Designing a nanobody against a chagasin domain protein

The target is a proteinase inhibitor I42 chagasin domain-containing protein from Pseudonocardiaceae, possibly just one domain of it: MALVHLSAADADGPTELHRGDTVELRLPESPTTGYRWRWRLPVTLRMLADEHVDAAMTGLDAPGSAGERRLAFDVTAAGLHELRAELARPWEGEAREALTFVLHAL

The starting binder is a nanobody, numbered sequentially rather than by an antibody scheme: QLQLVESGGGLVQPGGSLRLSCEASGFTSSDSSWYWYRQAPGKQRELVAFINSRGEAVYADSVKGRFTISRDNAKNTVYLQMNSLRPEDTAIYYCAKRQREGGISREYWGKGTPVTVSS

A model of the two together, with the target as the first chain:
Amino acid sequence: MALVHLSAADADGPTELHRGDTVELRLPESPTTGYRWRWRLPVTLRMLADEHVDAAMTGLDAPGSAGERRLAFDVTAAGLHELRAELARPWEGEAREALTFVLHAL
Amino acid sequence: QLQLVESGGGLVQPGGSLRLSCEASGFTSSDSSWYWYRQAPGKQRELVAFINSRGEAVYADSVKGRFTISRDNAKNTVYLQMNSLRPEDTAIYYCAKRQREGGISREYWGKGTPVTVSS
Repeated sequence: MALVHLSAADADGPTELHRGDTVELRLPESPTTGYRWRWRLPVTLRMLADEHVDAAMTGLDAPGSAGERRLAFDVTAAGLHELRAELARPWEGEAREALTFVLHAL
Repeated sequence: QLQLVESGGGLVQPGGSLRLSCEASGFTSSDSSWYWYRQAPGKQRELVAFINSRGEAVYADSVKGRFTISRDNAKNTVYLQMNSLRPEDTAIYYCAKRQREGGISREYWGKGTPVTVSS
């Protein structure tokens, strides 16, 4: 079992990993803009954590402090898995950005 | 706007081969990934093959070794070479493309092309 770290740079994939691995995905998120990530996970990706991490660690005085959305999950089966992530305001139907992560579990 | 048009589907005998094509028209980007999905009657759609902008490809276990995905950026086209076809491969095959447009990732879908493997 391994912990695999992903970011926006790993979008599309493929990401090679193994059944039983845990994945931690971190994506930029600024809640003050109203934009939040929403996920679509197949049942084979079992969610462990889904939280916003405050940007306090950056130490910047910039307006609208940036932070990260942290998603952690277990890969419970071998094969291809597709994680979809959409950045949208909850009150708007249209997503501003969408990412797909293709995971290949051996 | 981008439109995807699949072709190459049809009726084929078991053991036969088909080559599916999917051509993008409109605004295209090579910073993109292509997907082939299939959906058989009464089943959920499944990802069959994926190829990223660097040409790295992965396959569902059910088709690995029989199907090959490839891309031609100059023609804005993705292909799925399907060999050693079996009745279980009968499905509607859909292509999809995800590309970046001004820093935003957009997803596009074709209308699908039917494939029937039957004697």

The site combines target D12, on a helix, and the adjoining loop residues G13 and P14 with strands that carry L80, E82, R84 and the stretch from R96 to H104. In the binder's recognition loops, S33 and Y35 of CDR1 meet target D12 and T100, while F50, N52 and V58 of CDR2 gather around target G13 and P14. CDR3 lies along target R96 to A98 and pairs its E107 with target R84. From the binder's framework, Y37 hydrogen bonds to target E82 and L47 rests against target L80 and V102.

Every structure and every effect on binding here comes from computation, not experiment. Each variant is made from, and compared with, the best design so far, called the parent.

Would we regret ordering N to L at position 52? Result: probably, as predicted binding gets far worse. In the parent, binder N52 hydrogen bonds to the backbone of target G13. Leucine is similar in size but has no amide to make that bond, which may be the trouble, although the variant cannot be placed reliably on the target.

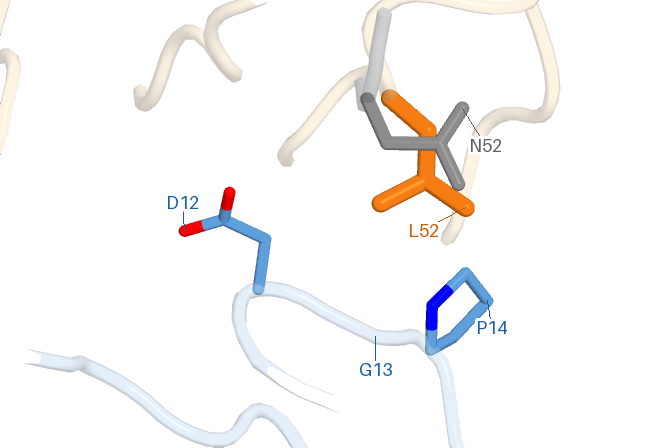
N to L at position 52, laid onto the parent's pose, with the old side chain gray, the new one orange and target D12, G13 and P14 blue. Here and below, any dashes link polar atoms that lie close in one sampled model; some don't hold up in repeat predictions, and the text doesn't count them.

What do Y to W at position 35 and I to V at position 104 do to the strength of the complex? Result: nothing notable is predicted, and the parent stays. Tryptophan rests on target T100 as tyrosine does, while the shorter valine keeps target E97 but loses R96. Elsewhere, binder R98 reaches target D12, and binder R45 no longer sits near the like-charged target R84. Small gains and losses may cancel.

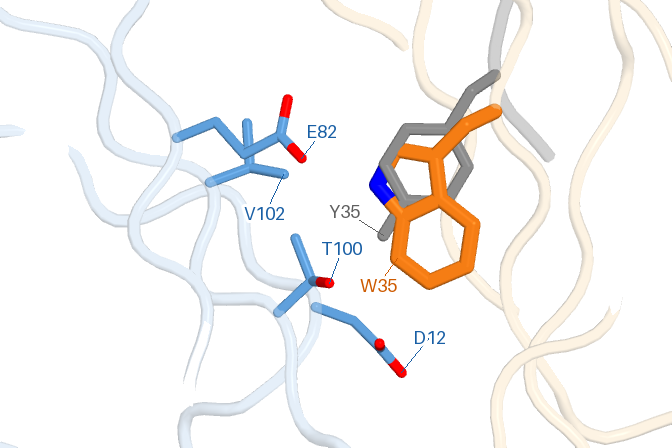
Y to W at position 35, with target D12, E82, T100 and V102.

Good or bad for binding: I to K at position 104? Result: bad, by prediction. Isoleucine lies against both target R96 and E97, whereas lysine keeps only R96. A positive side chain beside an arginine is plausibly a poorer match than a branched, nonpolar one.

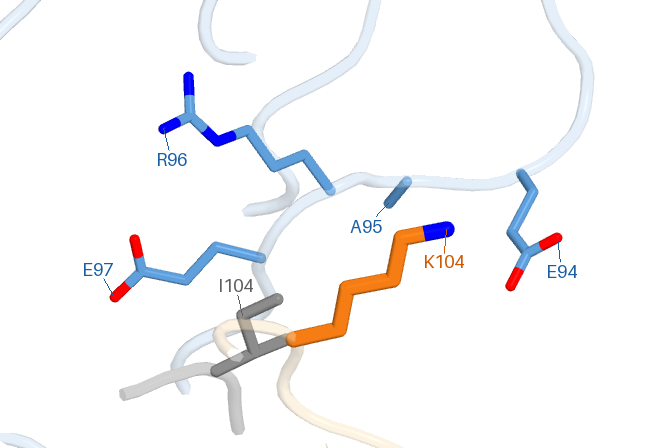
I to K at position 104, with target R96 and E97.

In what direction, if any, would S to I at position 33 and R to N at position 106 move binding? Result: steeply downward in the model. Binder S33 hydrogen bonds to target D12, which the isoleucine side chain cannot do, and binder R106 only grazes target E94 and A95. No trustworthy structure emerges, and we cannot divide the blame between the mutations.

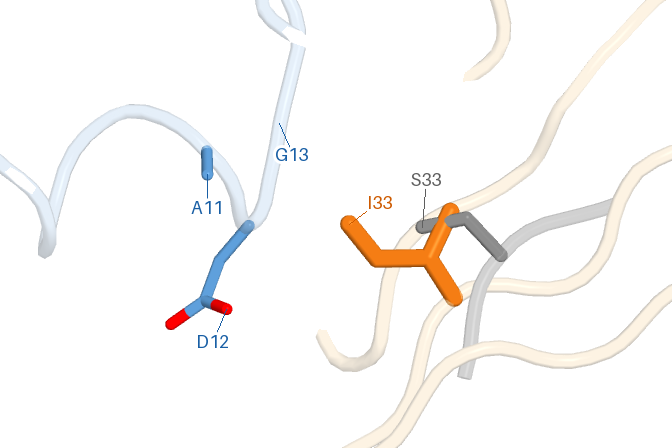
S to I at position 33, with target A11, D12 and G13.

Would we regret I to L at position 104 together with S to N at position 105? Result: no, predicted binding improves greatly, and this variant becomes the parent. Leucine keeps the packing against target R96 and E97. Where serine bonds to the backbone of target A98, binder N105 pairs with it backbone to backbone, hydrogen bonds to target E97 through both backbone and side chain, and leans on target L99. Binder R106 also gains a bond to the backbone of target R96. CDR3 appears to fasten more closely along the strand, though neither mutation is tested alone.

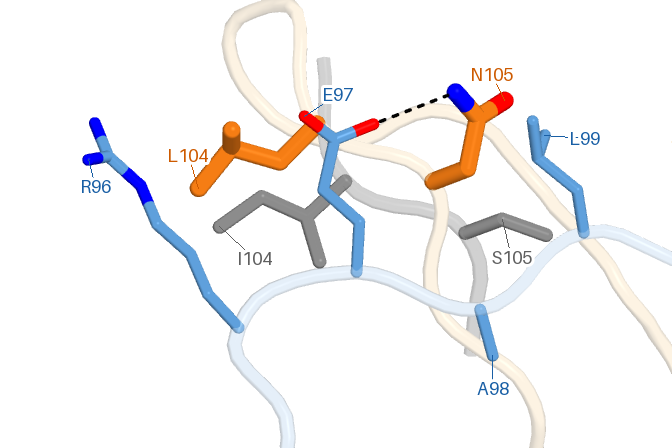
S to N at position 105 and I to L at position 104, with target R96 to L99.

What does E to D at position 107 do to the strength of the complex? Result: it is predicted to weaken it severely. Binder E107 forms a salt bridge with target R84 and a hydrogen bond with T100, despite the like charge of target E86 nearby. Aspartate keeps the charge but is one carbon shorter, and the variant finds no dependable pose. Reach seems to matter here.

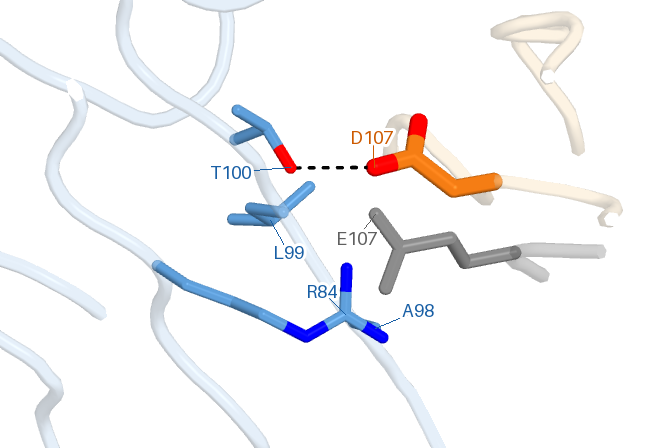
E to D at position 107, with target R84 and A98 to T100.

Is R to S at position 98 good or bad for binding? Result: good, as computed, and the mutation is carried forward. Binder R98 lies against target D12 and L99 and makes a salt bridge with D12, while serine offers D12 a hydrogen bond. Binder Y35 now also touches target V102, and binder E107 gains a bond to the backbone of target T100. The smaller residue may let its neighbors settle, repaying the lost salt bridge.

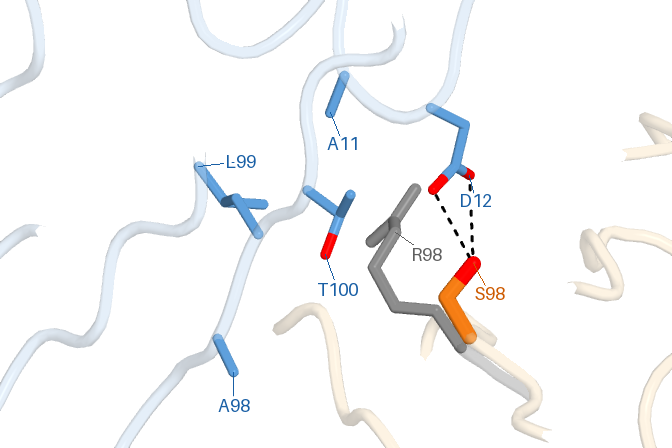
R to S at position 98, with target D12, L99 and T100.

Which way, if any, does E to N at position 107 move binding? Result: far downward, in the prediction. The parent's glutamate bridges to target R84, lies against A98 and bonds to T100. With neutral asparagine the binder is modelled in a different pose, where this residue touches target P14 and bonds to its backbone. That suggests the glutamate helps hold the original arrangement.

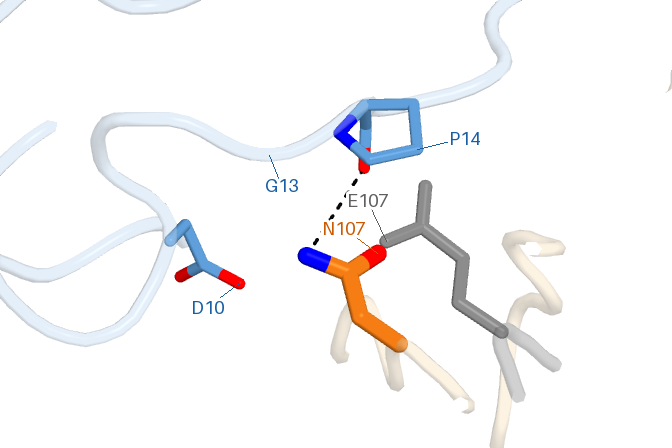
E to N at position 107, the parent laid onto the variant's pose, with target D10, G13 and P14.

Is R to L at position 106 an order we would regret? Result: probably, since expected binding falls sharply. Binder R106 hydrogen bonds to the backbone of target R96. Leucine has no side-chain donor, and it ends up against target H52 as the binder changes pose. The arginine's bond may help keep CDR3 aligned on the strand.

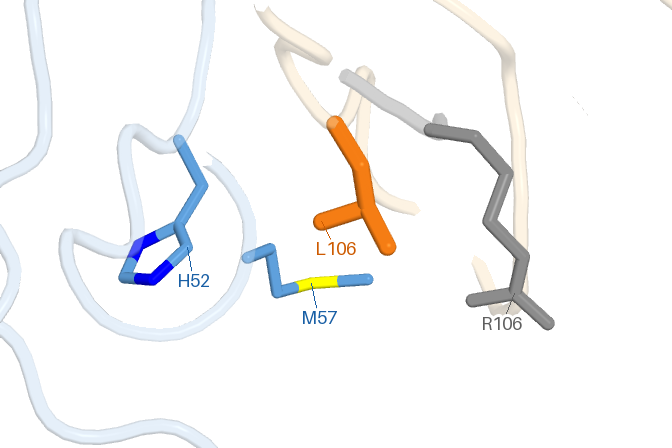
R to L at position 106, the parent laid onto the variant's pose, with target H52 and M57.

How does E to Y at position 107 affect the strength of the complex? Result: the modelled complex is much weaker. Tyrosine can hydrogen bond, but it is bulky and lacks the charge that pairs with target R84. It probably cannot copy glutamate's fit beside target T100 either, though its placement is too uncertain to tell.

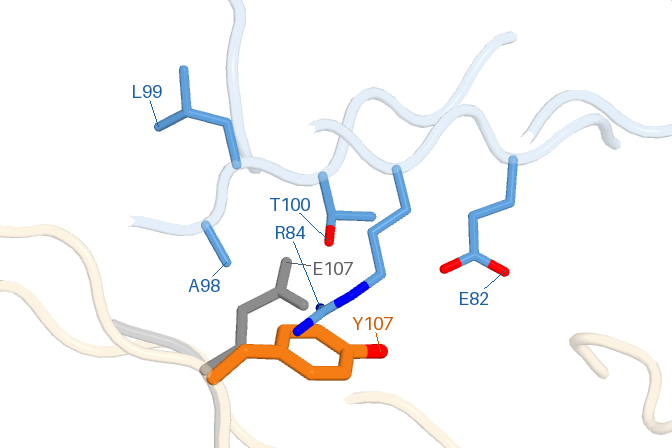
E to Y at position 107, with target E82, R84 and T100.

Good or bad for binding: F to P at position 50? Result: very bad, by computation. The ring of binder F50 spans target D12, G13, P14 and V102, linking the loop side of the site to the strands. Proline removes that broad surface and may distort the binder's own backbone. Either could explain why no convincing complex is found.

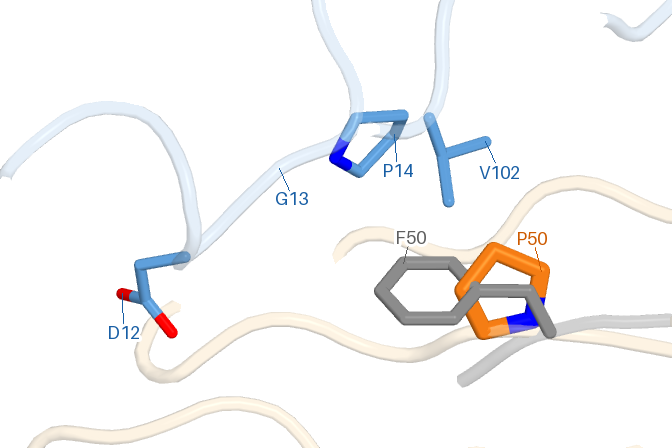
F to P at position 50, with target D12, G13, P14 and V102.

In what direction do Y to I at position 35 and F to L at position 50 take binding? Result: downward, the model says. Binder Y35 bonds to target D12 and covers T100 and V102, but isoleucine merely brushes T100. Leucine keeps target V102 while giving up D12, G13 and P14. Binder S33 also loses its bond to target D12, and binder L47 its contact with target L80. Together, the smaller side chains seem to underfill the space.

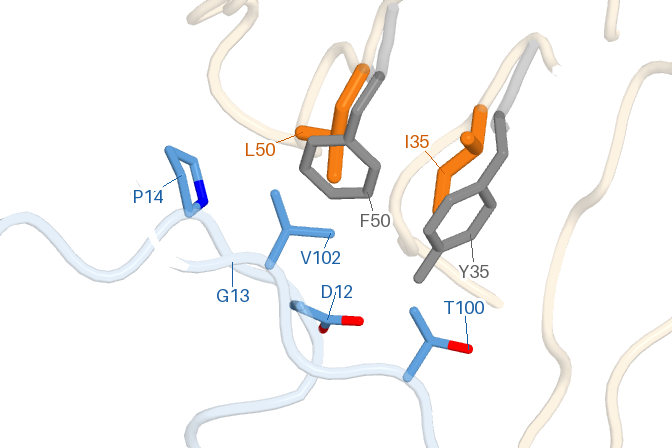
F to L at position 50 and Y to I at position 35, with target D12, P14, T100 and V102.

Would we be sorry to order R to L at position 54? Result: probably, for predicted binding is far poorer. Binder R54 only skims target G13, and leucine makes no lasting contact. Binder E107 loses its bond to the backbone of target T100, but the contacts do not readily explain so large a drop.

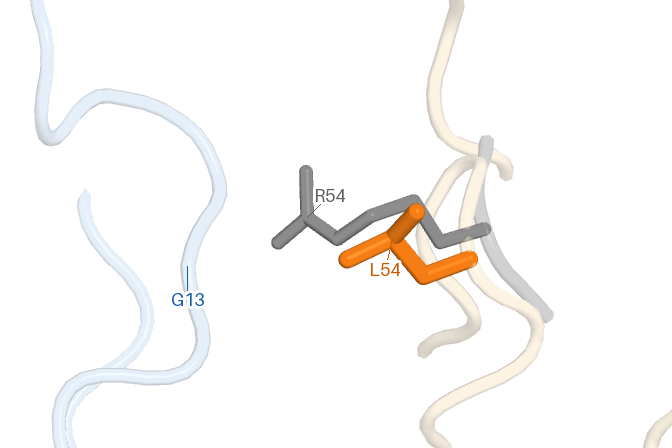
R to L at position 54, with target G13.

What does S to R at position 33 do to the strength of the complex? Result: it strengthens the modelled complex, giving us a new parent. Serine's hydrogen bond to target D12 becomes a salt bridge. Binder N52 and the backbone of binder S53 now engage D12 too, while binder Y35, F50 and S98 release it. The charge pairing and new contacts apparently outweigh both those losses and the approach of binder D31 to the same acidic residue.

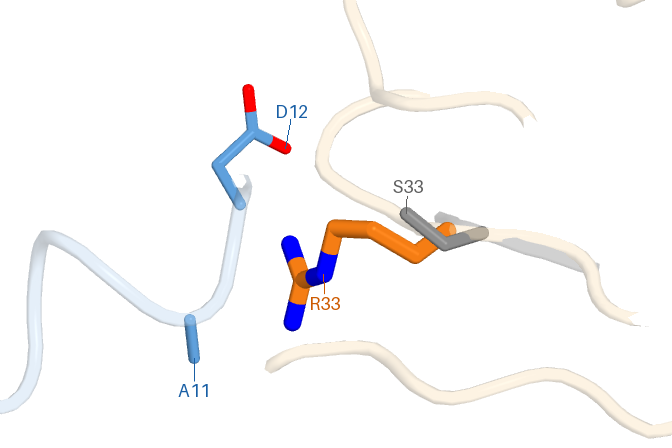
S to R at position 33, with target A11 and D12.

Are Y to Q at position 35 and N to R at position 52 good or bad for binding? Result: very bad, as predicted. In the parent, binder Y35 covers target T100 and V102, and binder N52 nestles against target D12 and G13, bonding to the G13 backbone. Glutamine removes a ring and arginine may crowd the loop, but without a reliable structure or separate tests, either could be responsible.

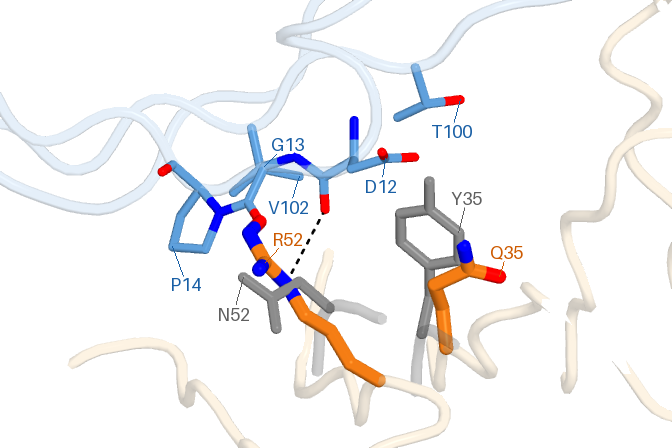
N to R at position 52 and Y to Q at position 35, with target D12, G13, T100 and V102.

Where, if anywhere, does E to L at position 107 move binding? Result: a long way down, by prediction. Leucine might preserve the packing on target A98, but its side chain can neither pair with R84 nor bond to T100. The binder finds no settled position, consistent with a need for those polar contacts.

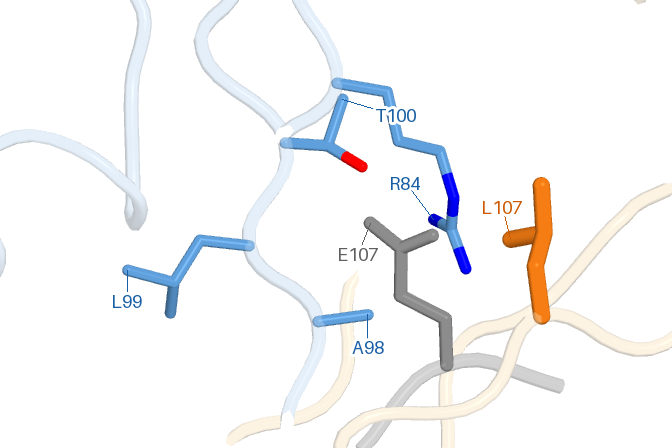
E to L at position 107, with target R84 and A98 to T100.

Would we regret Y to I at position 35 with R to E at position 54? Result: probably, because computed binding is much worse. Isoleucine hardly reaches target T100 and V102, on which tyrosine rests. In this parent binder R54 forms a salt bridge with target D12, whereas glutamate holds no stable contact and may be repelled. Both losses could contribute, and easing the close approach of binder D31 to target D12 does not rescue the variant.

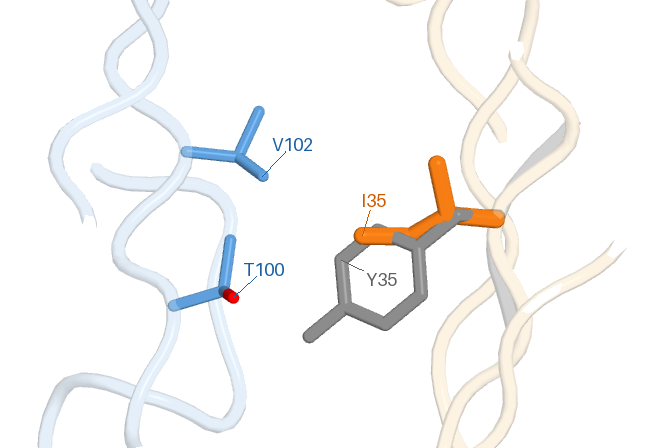
Y to I at position 35, with target T100 and V102.

What happens to the strength of the complex with E to M at position 107? Result: it is expected to drop greatly. Methionine is long and flexible but uncharged, and it yields no credible pose. Reach alone apparently cannot replace glutamate's bonds to target R84 and T100, just as charge alone does not suffice with aspartate.

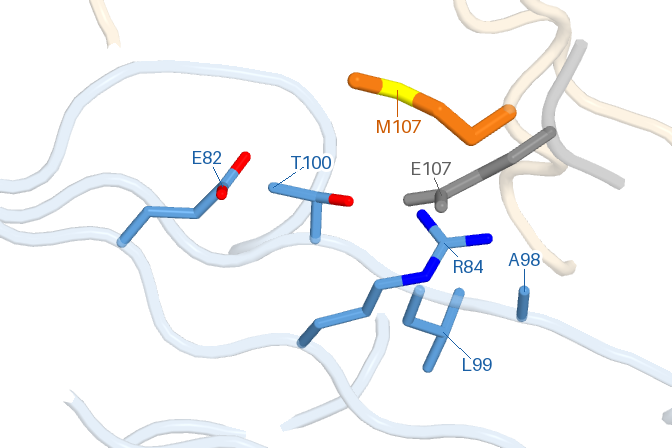
E to M at position 107, with target E82, R84 and T100.

The best design overall, predicted to bind far better than the start, carries S to R at position 33, R to S at position 98, I to L at position 104 and S to N at position 105: QLQLVESGGGLVQPGGSLRLSCEASGFTSSDSRWYWYRQAPGKQRELVAFINSRGEAVYADSVKGRFTISRDNAKNTVYLQMNSLRPEDTAIYYCAKSQREGGLNREYWGKGTPVTVSS

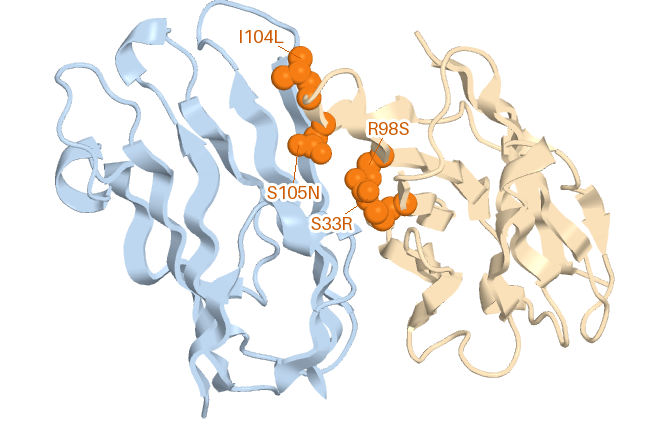
The whole final complex, with the target pale blue, the binder pale orange and the side chains that differ from the start as orange spheres.

So what does this target want from a binder? Along its strands, the predictions favor a CDR3 that hydrogen bonds to the target backbone. Binder L104 and N105, supported as a pair, follow target R96 to L99, and binder R106 bonds to target R96. Binder E107 has both the length and the charge to join target R84 and T100. Around target D12, the predictions favor arginine at binder positions 33 and 54 but a small serine at 98, so positive charge seems to help only when well placed. They also favor the compact, polar binder N52 beside target G13, and aromatic rings at binder positions 35 and 50 to cover target T100, V102 and P14.

The same predictions argue against shortening or neutralizing binder E107, against leucine at binder positions 52, 54 or 106, and against lysine at 104 or proline at 50. Giving up the ring at binder position 35 looks unfavorable too, though that evidence comes only from paired mutations.